# Designing a minibinder against a bacterial DUF4365 domain-containing protein

Target sequence: MTFRPKYETFEDLSKETIAIKKFISSFGEPVDFAKLPIQYKMDFCLIDNKTIKTFVEVKCRTNEKIAFSTYIISMSKVVVARSYSDFGVNCILLVQWTDQMGWVDLSSKEWDAKIGGRKDRGDWQDIEPVVHIPISEFNTVGEA

Starting binder: GKKRKYLEKLLKKIKGMTPEEIIEYLKKQENSEFGEYMRAFNDLVDKLKKKGVPITKRTIYLLLYNALGD

In silico complex, binder last:
């Protein structure tokens, strides 16, 4: 089928939806998902045994995983991810690189915060708190 | 900010309600200052129901914090 209702077509073809489906298929057990509206802080929720267990933030990169030694993410995203622990809900960062897909649980560890803008040097208005996640912390999807 | 204050006001208002009463109340909030968040919330609830997810107060609070929280 090459055409579907407008909203289904967009959801099915998005890079993020393709990524989440691949991620879930690697679990070896049935897990469902739902796309969160754009007003929400995370991209998807995962549904296991009829319960929301996980939020997922999806990032698609144009580089190979090992092109950089760390993955840089805003500290505000990490703080948000940790806030759901009171509900028993974890938050996963899922990254689709050009050569592989990996994930890390943003709520599972404390990462070093650093002051620095990835886009500019020497201009304080571009400086924000960030977290550097070593690429070795990511769990590869689809490999055992 | 205004979003967090709205969330706090909302949480006080719904504290004694059942999940069903909360959903009905939030539908009425679709015409409020934060109506886009309420429409998004209600659409998400409908989707979750179709997937068999019980809409408990825990689920409601979780989704409200995700949308309106800091």
């Amino acid at each position: 089928m090459t055409f579907r209702p407008k909203y289904e077509t967009f959801e099915d073809l998005s890079k993020e939806t393709i990524a989440i489906k691949k991620f879930i298929s690697s679990f070896g057990e049935p897990v469902d998902f739902a796309k969160l509206p754009i007003q929400y802080k995370m991209d998807f929720c995962l549904i296991d045994n009829k319960t929301i267990k996980t939020f997922v933030e999806v990032k698609c990169r144009t580089n190979e995983k090992i092109a950089f030694s760390t993955y840089i993410i805003s500290m505000s995203k990490v703080v948000v991810a940790r806030s759901y622990s009171d509900f028993g809900v974890n938050c996963i960062l899922l990254v689709q690189w050009t050569d592989q897909m990996g994930w890390v649980d943003l709520s599972s560890k404390e990462w070093d915060a650093k002051i620095g803008g990835r886009k500019d040097r020497g201009d304080w208005q571009d400086i924000e708190p960030v977290v550097h996640i070593p690429i070795s912390e990511f769990n590869t999807v689809g490999e055992a | 900010g205004k979003k967090r204050k709205y969330l706090e006001k909302l949480l006080k208002k719904i504290k004694g309600m059942t999940p069903e009463e909360i959903i009905e109340y939030l539908k009425k909030q679709e015409n409020s200052e934060f109506g886009e968040y309420m429409r998004a919330f209600n659409d998400l609830v409908d989707k979750l129901k179709k997937k068999g997810v019980p809409i408990t107060k825990r689920t409601i609070y979780l989704l409200l914090y995700n949308a309106l929280g800091d």

All structures and effects described here are computational predictions, judged at the binding interface, and none is a measurement.

## 1. R58K

The starting binder is the first reference. Its Arg58, in helix 4, rests against target Phe87 and hydrogen-bonds to that residue's backbone. What happens when lysine takes its place?

Result: The substitution is predicted to be tolerated, and the reference stays as it is. Lysine makes both contacts, and binder Glu36 gains a hydrogen bond to target Gln39. A long side chain ending in a hydrogen-bond donor seems to be enough here.

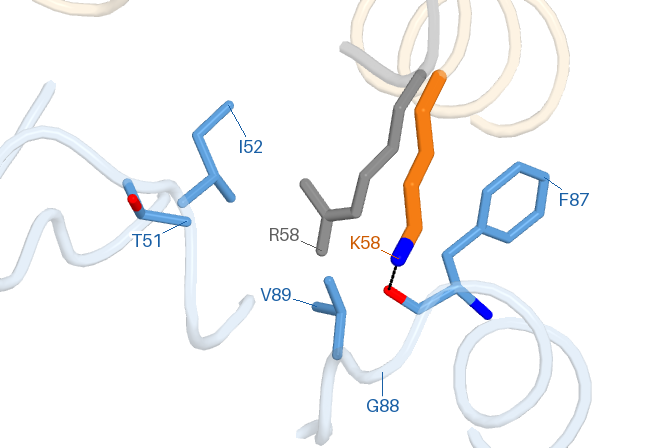
R58K near target Ile52, Phe87 and Val89, with the old side chain in gray, the new one in orange and target residues in blue. Only one of the repeated predictions is pictured each time, with dashes for its possible hydrogen bonds; the description keeps to bonds found in a majority of the models.

## 2. Y65M

Binder Tyr65, further along helix 4, also lies against target Phe87. How does methionine fare there?

Result: This design is predicted to suffer severe damage and is set aside. Methionine still reaches Phe87, but binder Arg58 stops leaning on that ring, and binder Leu62 and Ala40 lose touch with target Ile52 and Gln39, respectively. A broad, rigid ring probably steadies this patch better than a flexible chain.

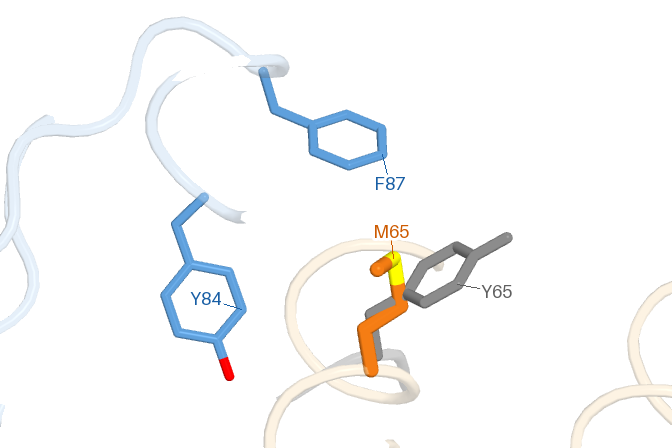
Y65M beside target Tyr84 and Phe87.

## 3. F41M

Binder Phe41, in helix 3, only grazes target Tyr40. What does a change to methionine do?

Result: It is predicted to be damaging, so Phe41 stays. Methionine is just as marginal a contact, yet binder Ala40 leaves target Gln39 and binder Lys47 loses its hydrogen bond to the backbone of target Lys35. The phenylalanine may help hold helix 3 in position for its neighbours.

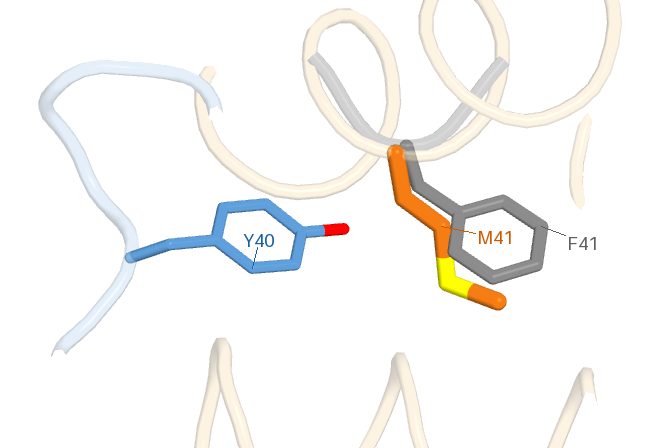
F41M next to target Tyr40.

## 4. Y37D

Binder Tyr37, in helix 3, sits against Gln39 in a target loop. What follows from putting aspartate there?

Result: The substitution is predicted to be highly damaging and is dropped. Aspartate hardly reaches Gln39, and binder Ala40 and Leu63 lose their contacts with target Gln39 and Tyr40, respectively. A short, charged side chain apparently cannot cover the loop as the ring does. Binder Lys3 moves away from the like charge of target Lys41, but this does not compensate.

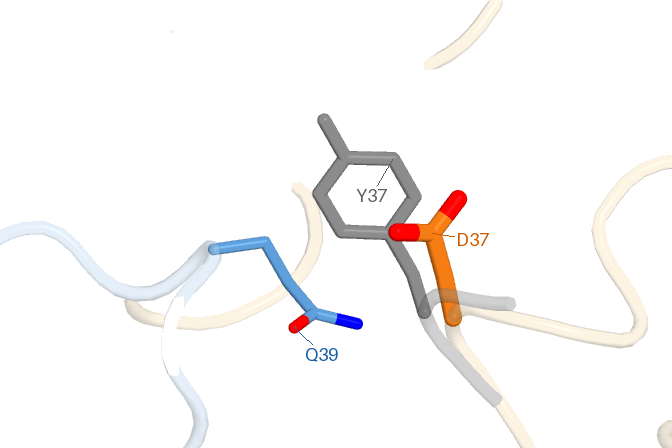
Y37D facing target Gln39.

## 5. K51I

Binder Lys51, in helix 3, touches target Asp32, Ala34 and Ile47. It also forms a salt bridge with Asp32 and a hydrogen bond to the backbone of target Phe33. How does isoleucine compare?

Result: The exchange is predicted to be damaging, and lysine is retained. Isoleucine touches Asp32 and Ile47 but gives up Ala34, the salt bridge and the hydrogen bond. Binder Lys47 also loses its bond to target Lys35. This strand edge likely needs a charged tip as well as nonpolar contact.

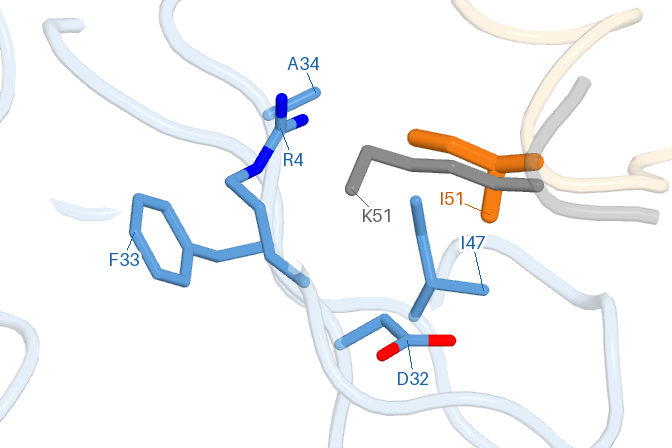
K51I among target Asp32, Phe33, Ala34 and Ile47.

## 6. L62A

Binder Leu62, in helix 4, meets a hydrophobic patch of target Ile52, Phe55, Phe87 and Val89. What is the effect of trimming it to alanine?

Result: Alanine is predicted to be tolerated, leaving the reference unchanged. It keeps Phe55 and Phe87 but no longer reaches Ile52 or Val89. Binder Leu63 now meets Phe55 and binder Phe41 gains a backbone hydrogen bond to target Tyr40, while some helix 3 packing is lost. Small rearrangements may make up for the missing bulk.

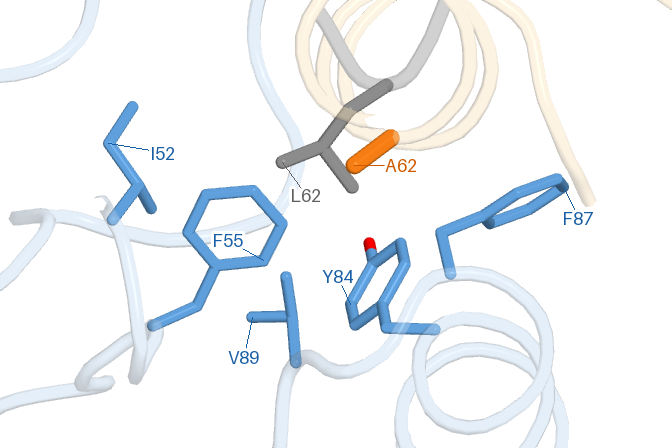
L62A against target Ile52, Phe55, Phe87 and Val89.

## 7. L63Q

Binder Leu63, in helix 4, contacts the ring of target Tyr40. How does the design respond to glutamine, which is similar in size but polar?

Result: The substitution is predicted to be severely damaging and is discarded. The binder cannot be placed reliably on the target, so there are no new contacts to read. An amide is probably a poor fit for hydrophobic surroundings.

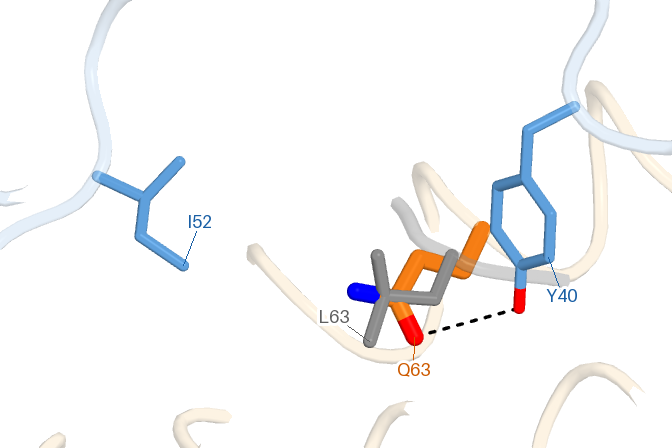
L63Q near target Tyr40 and Ile52.

## 8. L63A

What if the same binder leucine, beside target Tyr40, becomes the small, nonpolar alanine?

Result: This too is predicted to be very damaging, and Leu63 remains. Again no dependable binding arrangement emerges. Taken with glutamine, this suggests that the position needs both bulk and hydrophobicity, perhaps to support the binder's own helices as much as to touch the target.

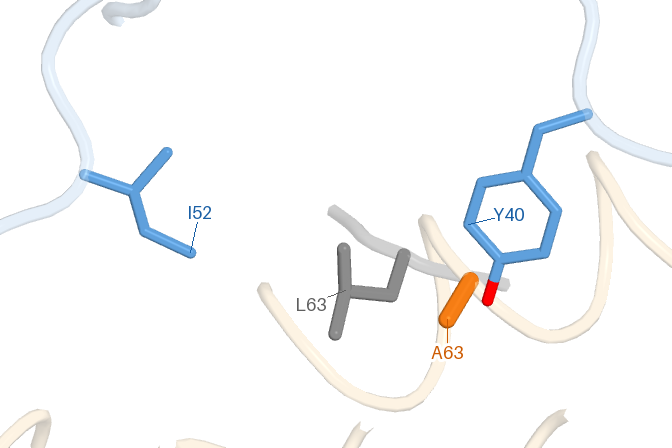
L63A near target Tyr40 and Ile52.

## 9. L48F

Binder Leu48, in helix 3, rests on Ile52 in a target strand. What does the larger phenylalanine do here?

Result: The larger residue is predicted to be damaging and is not adopted. It keeps Ile52 and adds target Cys45, so lost contacts do not explain the outcome. The rigid ring may fit the space less comfortably than leucine.

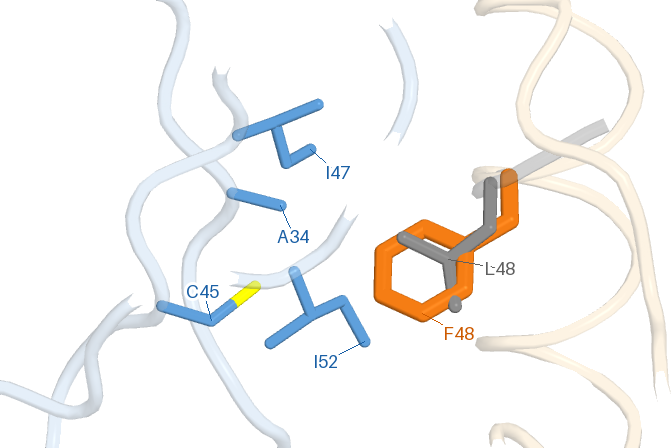
L48F among target Ala34, Cys45, Ile47 and Ile52.

## 10. L48R

How does arginine perform in place of binder Leu48, opposite target Ile52?

Result: Arginine is predicted to be extremely damaging, so the reference stands. The model finds no convincing way to dock this design. The nearby target side chains are nonpolar, and burying a charge among them would probably be costly.

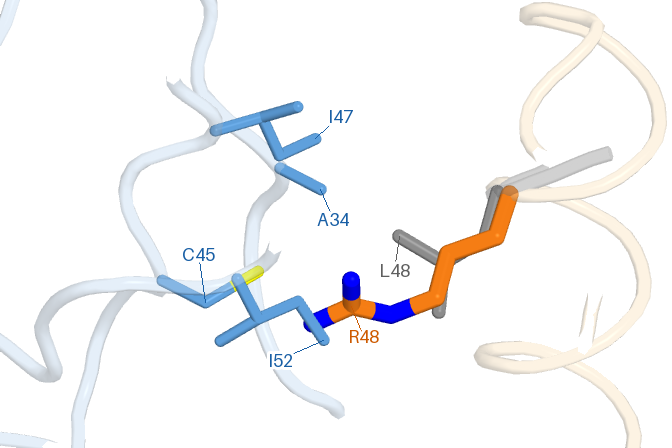
L48R overlaid on the reference pose, near target Ala34, Cys45, Ile47 and Ile52.

## 11. L44M

Binder Leu44, in helix 3, nestles against Leu36, Pro37 and Tyr40 of the target loop. What comes of replacing it with methionine?

Result: The change is predicted to be damaging and is left behind. Methionine holds Leu36 and Pro37 but loses Tyr40. New hydrogen bonds appear elsewhere, while binder Ala40 and Arg58 lose packing against target Gln39 and Phe87, respectively. Leucine's forked end seems to fill this nonpolar site better than an unbranched chain.

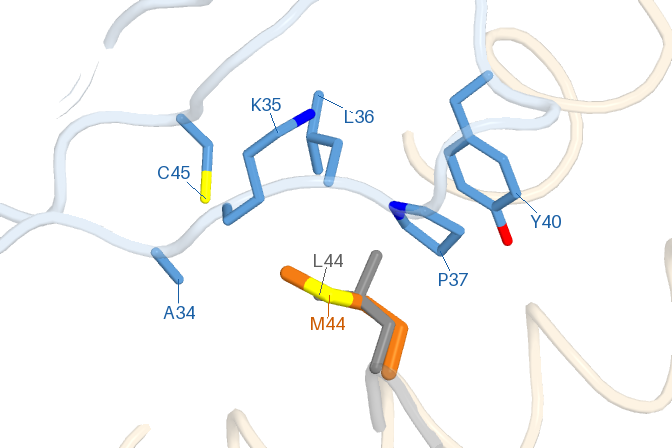
L44M beside target Leu36, Pro37 and Tyr40.

## 12. L48K

Binder Leu48, the partner of target Ile52, now becomes lysine, which is slimmer than arginine. How does this design fare?

Result: Like arginine, lysine is predicted to be severely damaging and is rejected. The binder's placement is again uncertain. Both positive residues do much worse than leucine and the larger ring also falls short, which points to a site suited to a medium-sized hydrophobic side chain.

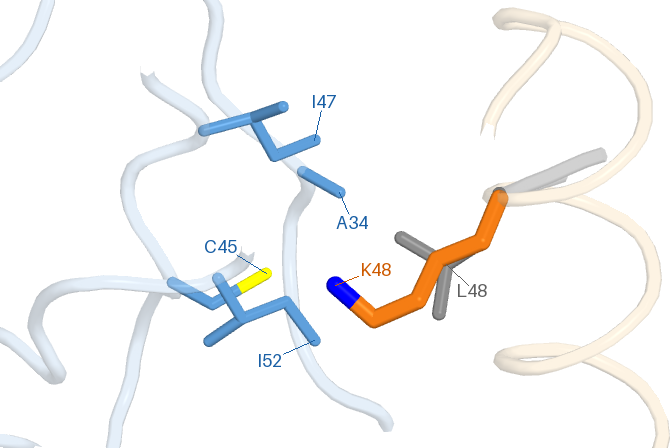
L48K overlaid on the reference pose, near target Ala34, Cys45, Ile47 and Ile52.

## 13. N66Q

Binder Asn66, in helix 4, touches target Tyr40, Phe55 and Tyr84, and hydrogen-bonds with Tyr84 and with target Lys41, including its backbone. What happens when glutamine lengthens the side chain by a carbon?

Result: The longer amide is predicted to be damaging, and Asn66 is kept. Glutamine retains those partners and adds packing and a hydrogen bond with target Met42. However, binder Ala40 leaves target Gln39, binder Lys47 loses its bond to target Lys35, and binder Arg58 lifts off the Phe87 ring of the target. The extra length may buy local contacts by shifting the rest of the binder.

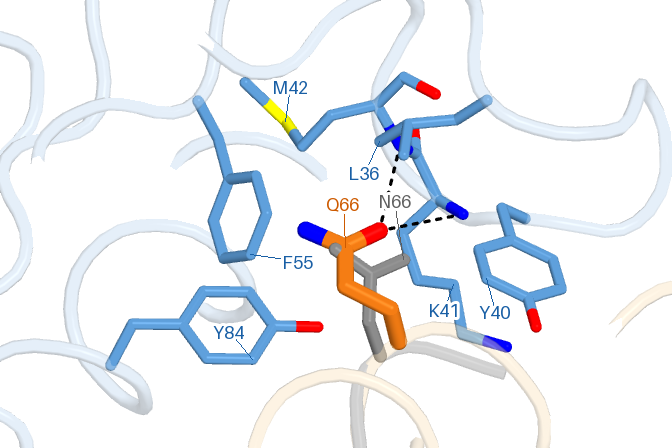
N66Q among target Tyr40, Lys41, Met42, Phe55 and Tyr84.

## 14. L62I

Binder Leu62 contacts target Ile52, Phe55, Phe87 and Val89. How does its isomer, isoleucine, compare?

Result: Isoleucine is predicted to be damaging and is not carried forward. It touches the same residues, but binder Ala40 and Arg58 lose packing against target Gln39 and Phe87, respectively, despite some gains elsewhere. Since alanine is tolerated, the likely problem is shape: isoleucine branches right next to the backbone, which can sit awkwardly in a closely packed helix.

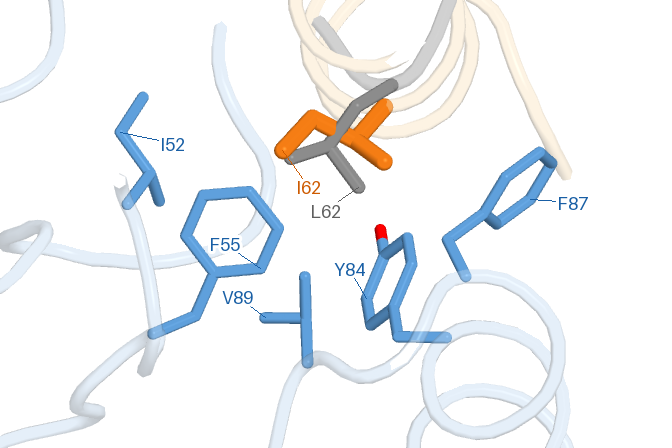
L62I against target Ile52, Phe55, Phe87 and Val89.

## 15. L44K

What does lysine do in place of binder Leu44, against target Leu36, Pro37 and Tyr40?

Result: It is predicted to be highly damaging, and leucine stays. No trustworthy model of the complex is obtained. Lysine is unbranched like methionine and also brings a charge to a nonpolar surface, which may explain why it does still worse.

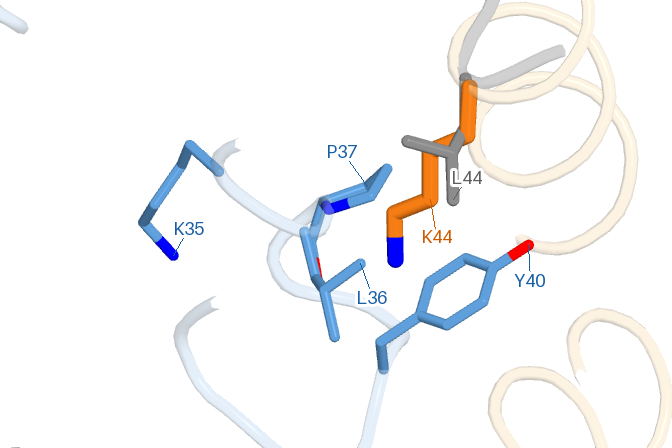
L44K overlaid on the reference pose, near target Lys35, Leu36, Pro37 and Tyr40.

## 16. L26F

Binder Leu26 lies in helix 2 and makes no lasting contact with the target. What is the effect of phenylalanine there?

Result: The substitution is predicted to be advantageous, and this design becomes the reference. Phe26 also stays clear of the target, and the only change at the interface is that binder Asn66 loses its hydrogen bond to target Tyr84. The contacts do not explain the gain. One possibility is that the ring firms up the binder's own core.

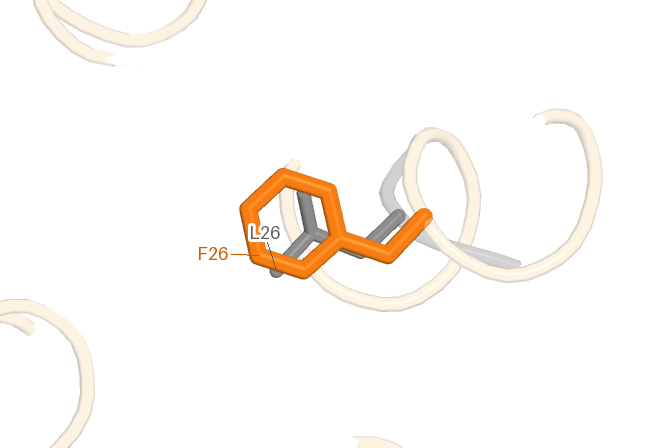
L26F, with no target residue near enough to be drawn.

## 17. K51R

In the reference, which now carries L26F, binder Lys51 touches target Asp32, Ala34 and Ile47, with a salt bridge to Asp32 and a hydrogen bond to the Phe33 backbone. How does arginine perform in this role?

Result: Although it keeps the charge, arginine is predicted to be severely damaging, so Lys51 remains. The salt bridge, hydrogen bond and Ala34 contact survive, but packing against Asp32 and Ile47 is lost. Binder Asn66 regains its bond to target Tyr84, to no avail. Together with isoleucine, this suggests that the site needs lysine's particular combination of a slender chain and a compact charged tip.

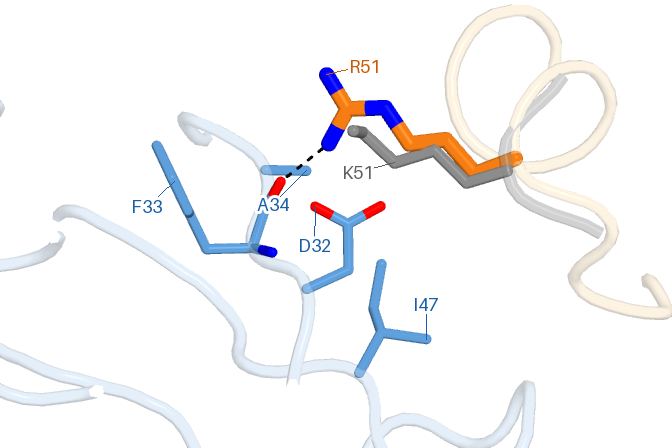
K51R among target Asp32, Phe33, Ala34 and Ile47.

## 18. A67L

Binder Ala67, in helix 4, touches target Tyr40. What happens when it grows to leucine?

Result: Leucine is predicted to be advantageous, and the design, which also carries L26F, becomes the reference. Leu67 keeps Tyr40 and extends to target Gln39, while binder Leu63 gives up its Tyr40 contact. The larger nonpolar side chain probably covers more of this loop than alanine can.

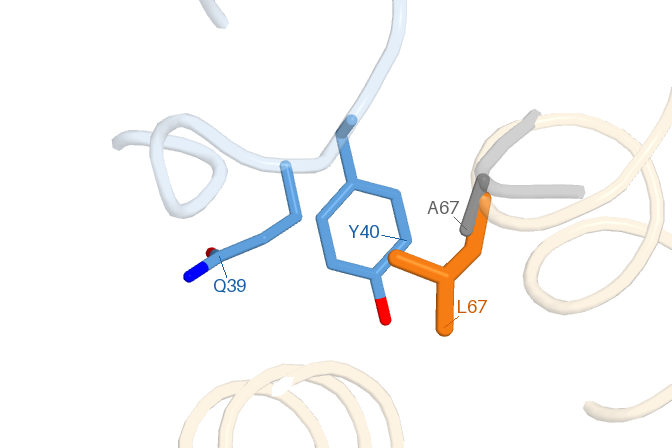
A67L beside target Gln39 and Tyr40.

## What the predictions favor for this target

The best design combines L26F and A67L. It is predicted to be far better than the starting binder, and its interface is modelled with confidence.

Final binder: GKKRKYLEKLLKKIKGMTPEEIIEYFKKQENSEFGEYMRAFNDLVDKLKKKGVPITKRTIYLLLYNLLGD

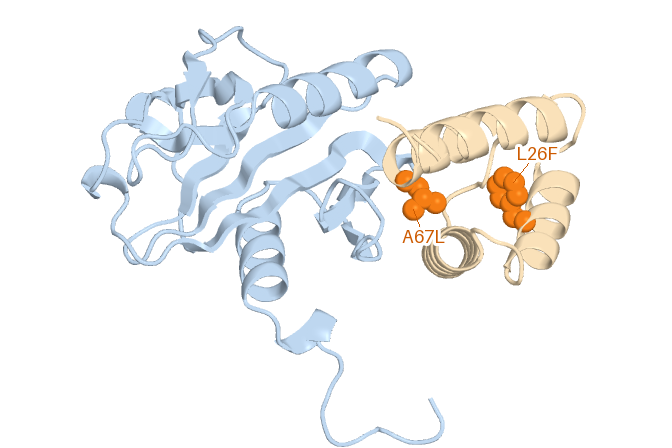
The final complex, with the target in pale blue, the binder in pale orange and the L26F and A67L side chains as orange spheres.

Binder helices 3 and 4 carry the interface. Against the target loop from Leu36 to Tyr40, the predictions favor an aromatic ring at binder position 37 and leucine at 44 and 67. Opposite target Ile52, they favor leucine at 48. Beside target Phe87, they favor tyrosine at 65, either arginine or lysine at 58, and leucine or alanine at 62.

The polar anchors appear to need an exact fit: binder Lys51 for target Asp32 and the Phe33 backbone, and binder Asn66 for the backbone of target Lys41. Binder Phe26, Phe41 and Leu63 make little or no target contact in the final design, yet are preferred to the alternatives tried, possibly because they support the fold.

The predictions argue against positive charge at binder positions 44 and 48, a small or polar residue at 63, isoleucine at 62, and giving up the rings at 37, 41 and 65. They also caution that added contacts need not mean a better design, as phenylalanine at 48 and glutamine at 66 both show.